Client: The target is a DUF2322 family protein from Gammaproteobacteria.

Target sequence: MAQNNFGAGFAQLSDCSHLSQLSLHNFTTNSTHIVPNTPGKQASCKIFYAISRNPEQHITALEARQGLILFGDYVTEERAHANTHPNIRVLLNIIKNNEVWTVTPS

Starting antibody Fv, numbered sequentially along each chain: VH: EVQLQESGPSLVKPSQTLSLTCSVTGVEINEYLWNWIRKFPGNKFEYMGYILFLGIISYNPSLKSRISFTRDTSKNQFYLKLNSVTTEDTATYYCAIDNFDIWGAGTTVTVSS VL: DVVMTQSPVSLPVSLGDQASISCRSSQSLEDDYGHHQLHWFLQKPGQSPKLLIYKASKRLSGVPDRFSGSGSGTDFTFKISRVEAEDLGVYFCFQTLHSPITFGGGTKLEIK

Consultant: Every structure and binding effect here is predicted by computation, not measured.

Client: What happens with heavy-chain Y50F and I56E plus light-chain I101F?

Consultant: Predicted affinity falls steeply. In the parent, heavy-chain Tyr50 hydrogen-bonds to the target's Gly9 backbone, heavy-chain Ile56 touches target Ile51 and Gln66, and light-chain Ile101 holds target Gln12. Losing a hydroxyl or placing charge beside Ile51 could be costly, but the variant cannot be positioned reliably enough to tell.

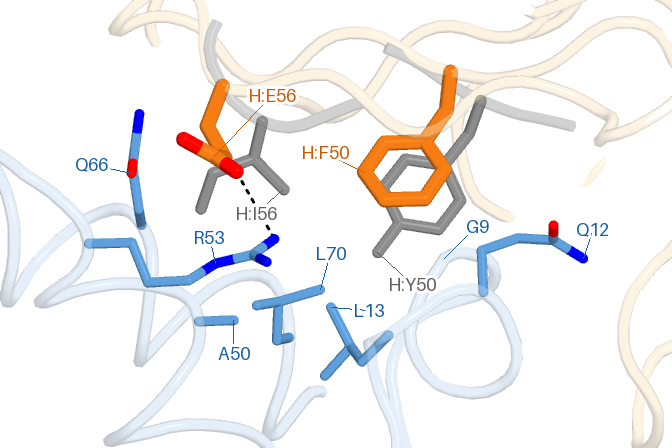
Heavy-chain I56E and Y50F near target Gly9, Gln12 and Gln66, with old side chains gray, new ones orange and target residues blue. Only one of the repeated predictions is pictured each time, with dashes for its possible hydrogen bonds; the text follows the consensus of the predictions, so the two can differ.

Client: How about heavy-chain L52I, L54G and S58T?

Consultant: Predicted binding is essentially unchanged, so the parent stays. Gly54 gives up leucine's contact with target Leu62 and its backbone hydrogen bond to Gln66, but heavy-chain Phe53 picks up both, perhaps compensating. Ile52 adds target Ile69, while Thr58 touches target Gln12 without serine's hydrogen bond.

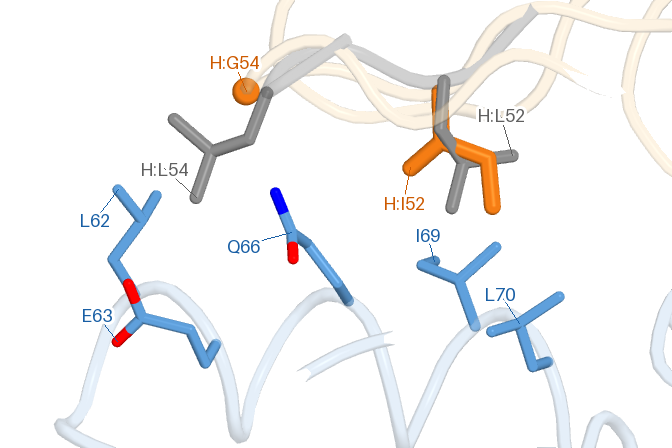
Heavy-chain L52I and L54G beside target Leu62, Gln66 and Ile69.

Client: And heavy-chain L33Q and I102T with light-chain S99F?

Consultant: The calculation strongly disfavors them. Light-chain Ser99 hydrogen-bonds to target Gln12 in the parent, which phenylalanine's side chain cannot do. Heavy-chain Leu33 only grazes the target and Ile102 has no lasting contact. Without a dependable model of the variant, the cause remains open.

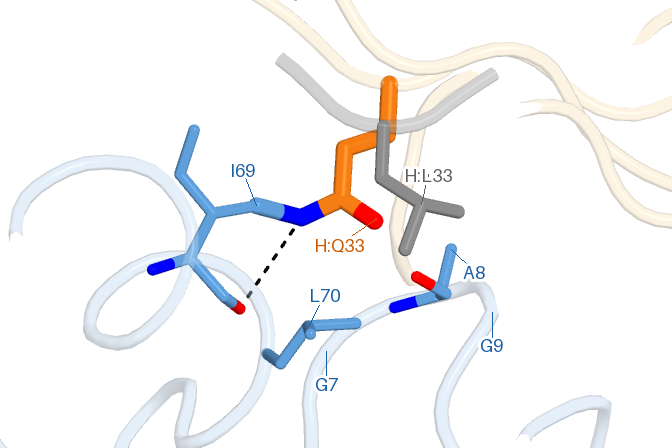
Heavy-chain L33Q near target Gly9, Ile69 and Leu70.

Client: What about heavy-chain Y32F and N99S with light-chain H35K?

Consultant: This variant comes out ahead in the prediction and becomes the parent. Heavy-chain Ser99 keeps asparagine's contacts with target Asn4 and Phe6, adding hydrogen bonds to Asn4 and the Gly7 and Ala8 backbone. A smaller polar side chain may fit that loop better, though no mutation is isolated. Phe32 remains peripheral, Lys35 still touches target Tyr74, and heavy-chain Tyr50 loses its hydrogen bond.

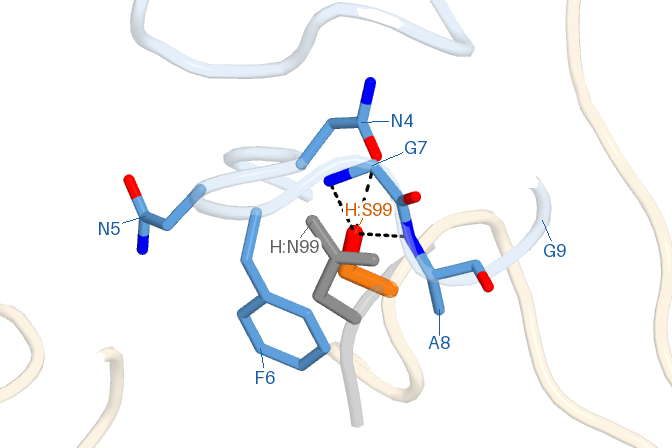
Heavy-chain N99S beside target Asn4, Phe6, Gly7 and Ala8.

Client: Suppose the heavy chain takes F32Y, L54V and S99N?

Consultant: Predicted binding is reduced, and the parent stands. Asn99 lacks serine's hydrogen bonds to the target loop, while Tyr32 still just brushes target Ile69. The shorter Val54 hardly reaches target Leu62 and Gln66, where leucine sits snugly. The losses at either 54 or 99 could be responsible.

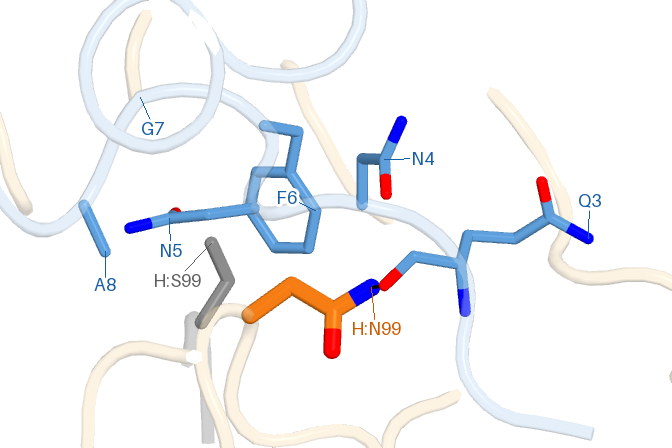
Heavy-chain S99N near target Asn4, Asn5 and Phe6.

Client: What do heavy-chain F53D and S58V with light-chain L97M do?

Consultant: They are predicted to boost binding, and all three join the parent. Val58 trades a hydrogen bond to the target's Gln12 backbone for packing against Gln12 and Leu13, plausibly suiting a nonpolar side chain. Asp53 keeps target Gln66 but drops Arg65 and Ile69, so its contacts explain no gain, and Met97 is marginal. Heavy-chain Tyr50 regains its bond to target Gly9.

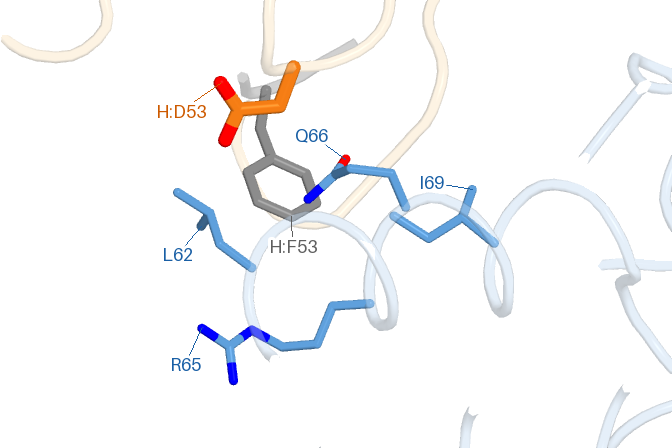
Heavy-chain F53D near target Arg65, Gln66 and Ile69.

Client: How do heavy-chain Y50W and S99I with light-chain D32T fare?

Consultant: They come out far behind in the prediction. In this parent, heavy-chain Ser99 hydrogen-bonds to target Asn5 and the Phe6 backbone, and light-chain Asp32 to the Gln42 and Ala43 backbone. Isoleucine has no hydroxyl, threonine no charge, and tryptophan may crowd target Gly9. These are guesses, since no trustworthy complex emerges.

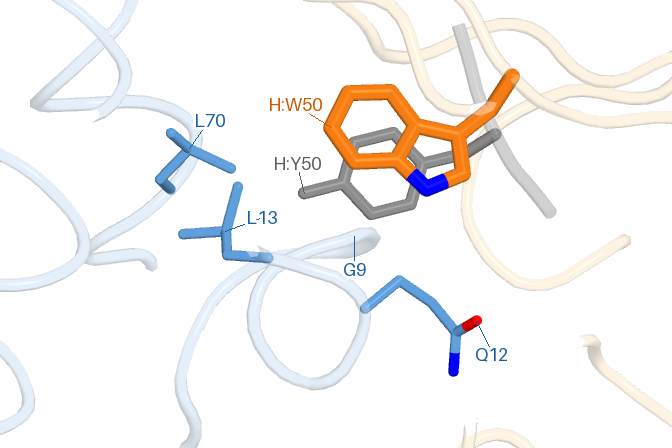
Heavy-chain Y50W near target Gly9 and Gln12.

Client: And heavy-chain D53I with light-chain D32F and I101P?

Consultant: Predicted affinity drops sharply, and the variant's placement is uncertain. Phe32 cannot reproduce aspartate's side-chain hydrogen bonding, and Pro101 lacks a backbone NH, possibly disrupting the bond to target Gln12. Ile53 replaces a residue touching target Gln66. The three effects cannot be separated.

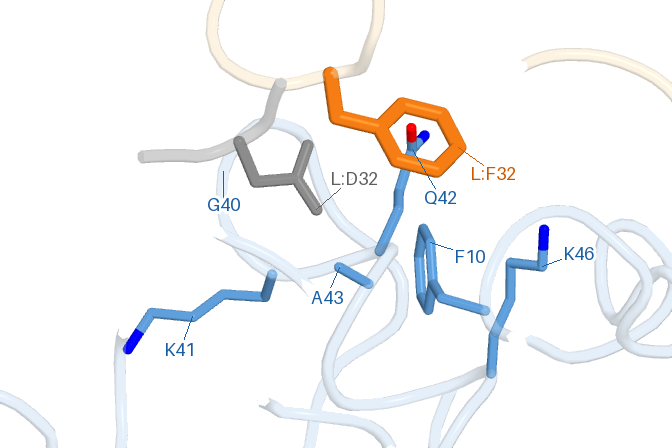
Light-chain D32F near target Lys41, Gln42 and Ala43.

Client: What of heavy-chain L54N with light-chain K35H and H98D?

Consultant: The calculation disfavors this variant. His35 gains a hydrogen bond to target Tyr74, and Asp98 keeps the backbone bond to target Gln12. However, polar Asn54 lets go of target Leu62, Glu63 and Gln66, and heavy-chain Ser99 loses its hydrogen bonds, which may outweigh the gain.

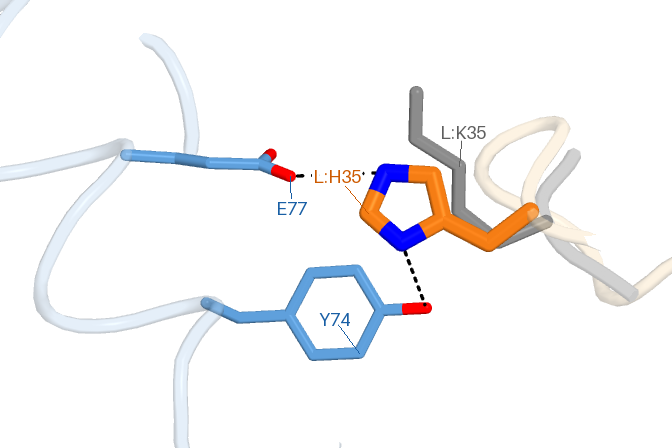
Light-chain K35H near target Tyr74 and Glu77.

Client: What follows from heavy-chain L54A with light-chain Y54R and T96H?

Consultant: They are predicted to diminish binding. Light-chain Arg54 forms a salt bridge with target Asp73 but loses Asn4, and His96 swaps a hydrogen bond to target Gln12 for one to the Ala8 backbone. Heavy-chain Ala54 makes no lasting contact. The new polar links apparently fail to offset the losses.

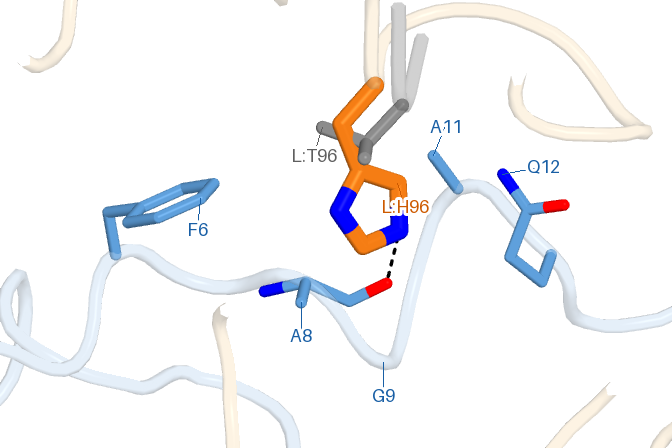
Light-chain T96H near target Ala8 and Gln12.

Client: How about heavy-chain E31P and L54F with light-chain I101F?

Consultant: Predicted binding is greatly reduced. Phe101 spreads across target Ala8, Ala11 and Gln12 but loses the backbone hydrogen bond to Gln12. Phe54 loses leucine's contacts, heavy-chain Ser99 loses its hydrogen bonds, and Pro31 stays peripheral. The larger rings may fit poorly.

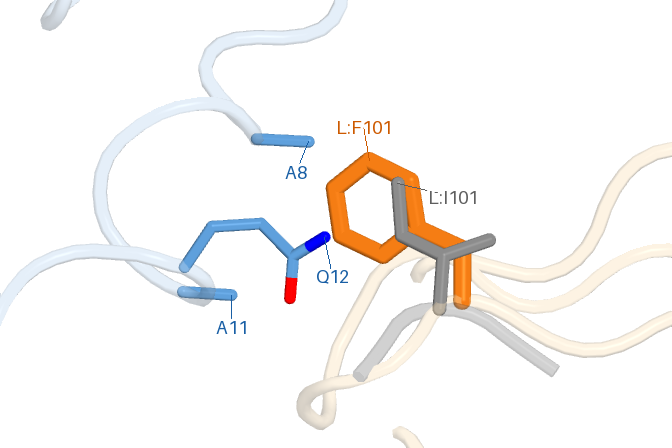
Light-chain I101F beside target Ala8, Ala11 and Gln12.

Client: And heavy-chain I56P and D98I with light-chain T96Y?

Consultant: This variant falls far behind in the prediction. Tyr96 reaches target Phe6 but forfeits the hydrogen bond to Gln12. Pro56 shifts from target Ile51 to Leu13, Ala50 and Leu70, while heavy-chain Asp53 and Leu54 lose Gln66, suggesting a displaced loop. Ile98 still touches target Asn5.

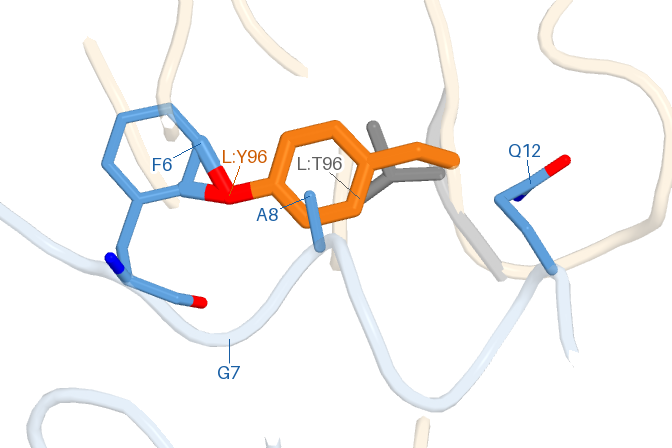
Light-chain T96Y near target Phe6, Ala8 and Gln12.

Client: What happens with heavy-chain F32L and I97L plus light-chain L60I?

Consultant: Predicted affinity holds about level, so the parent is kept. Leu32 skims target Ile69 as phenylalanine does, Leu97 just reaches target Gln3, and Ile60 retains target Asn4. These edge positions seem tolerant of similar hydrophobic residues.

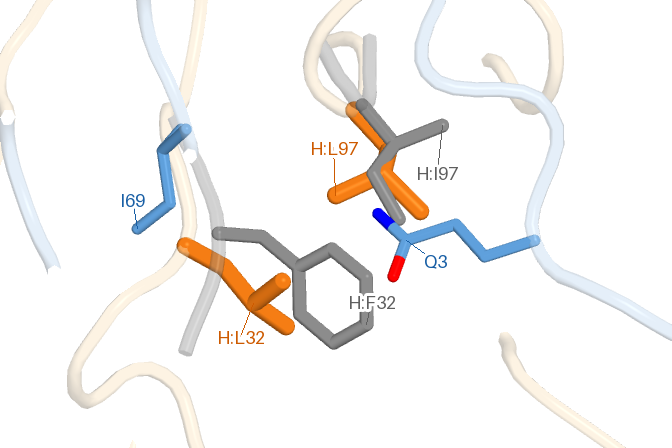
Heavy-chain F32L and I97L near target Ile69 and Gln3.

Client: What about heavy-chain E31D and D101E with light-chain P100I?

Consultant: The calculation shows no real preference, and the parent remains. The longer Glu101 settles against target Asn4 and hydrogen-bonds to the Asn5 backbone, without a net predicted benefit. Asp31 and Ile100 stay on the fringe, like the residues they replace.

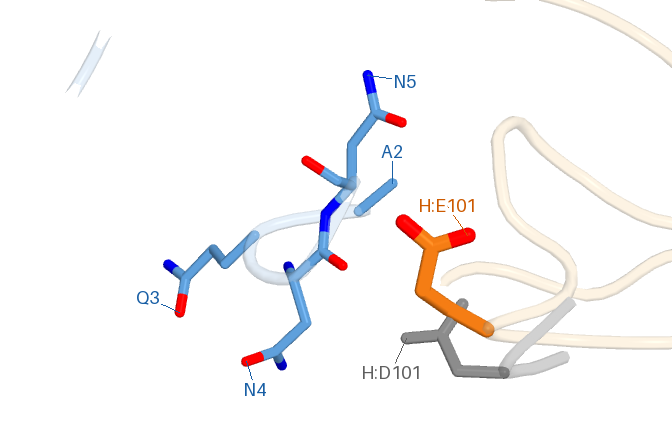
Heavy-chain D101E beside target Asn4 and Asn5.

Client: And heavy-chain E28S and F100Y with light-chain Y33F?

Consultant: Predicted binding is about unchanged, so none is adopted. Phe33 keeps target Tyr74 and His85 and adds Phe10, Ala43 and Phe71, a largely nonpolar patch suited to a ring. Tyr100 still touches target Ala8, and Ser28 stays clear of the target. The contacts do not explain why the extra packing yields nothing.

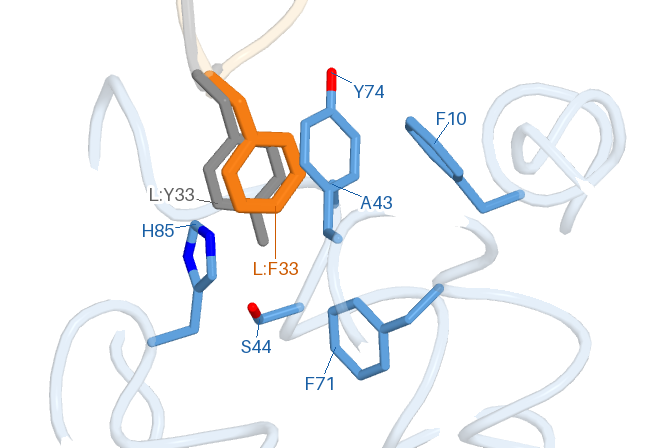
Light-chain Y33F among target Phe10, Ala43, Phe71, Tyr74 and His85.

Client: Which design is best overall?

Consultant: The one with heavy-chain Y32F, F53D, S58V and N99S plus light-chain H35K and L97M. Its interface is confidently modelled, and its predicted binding is far better than the start's.

Final sequence: VH: EVQLQESGPSLVKPSQTLSLTCSVTGVEINEFLWNWIRKFPGNKFEYMGYILDLGIIVYNPSLKSRISFTRDTSKNQFYLKLNSVTTEDTATYYCAIDSFDIWGAGTTVTVSS VL: DVVMTQSPVSLPVSLGDQASISCRSSQSLEDDYGKHQLHWFLQKPGQSPKLLIYKASKRLSGVPDRFSGSGSGTDFTFKISRVEAEDLGVYFCFQTMHSPITFGGGTKLEIK

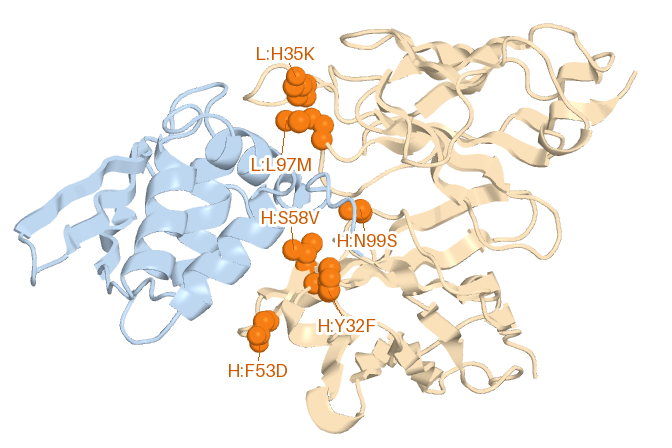
The final complex, with the target pale blue, the binder pale orange and side chains differing from the start as orange spheres.

Client: What does this target want from a binder?

Consultant: Mutations come in groups, so single-position preferences are inferences. Along the target's stretch from Asn4 to Leu13, the predictions favor small, polar heavy-chain Ser99, aromatic heavy-chain Tyr50 and nonpolar heavy-chain Val58, with light-chain Thr96 and Ile101 making backbone hydrogen bonds to target Gln12.

Against the target's helical residues Leu62 to Leu70, they favor aliphatic heavy-chain residues at 52 and 54. Leucine is the safest choice at 54, although glycine is tolerated in one variant with Phe53 alongside. On the light chain, they favor keeping acidic Asp32 at the target's Gln42 and Ala43 backbone, a ring at 33 against target Tyr74, and Lys55 paired with target Asp73.

They disfavor variants with bulky rings at light-chain 96, 99 or 101, proline at heavy-chain 56 or light-chain 101, or replacements for heavy-chain Tyr50 or light-chain Asp32. Added contacts alone do not reliably raise predicted affinity, especially when existing hydrogen bonds are lost.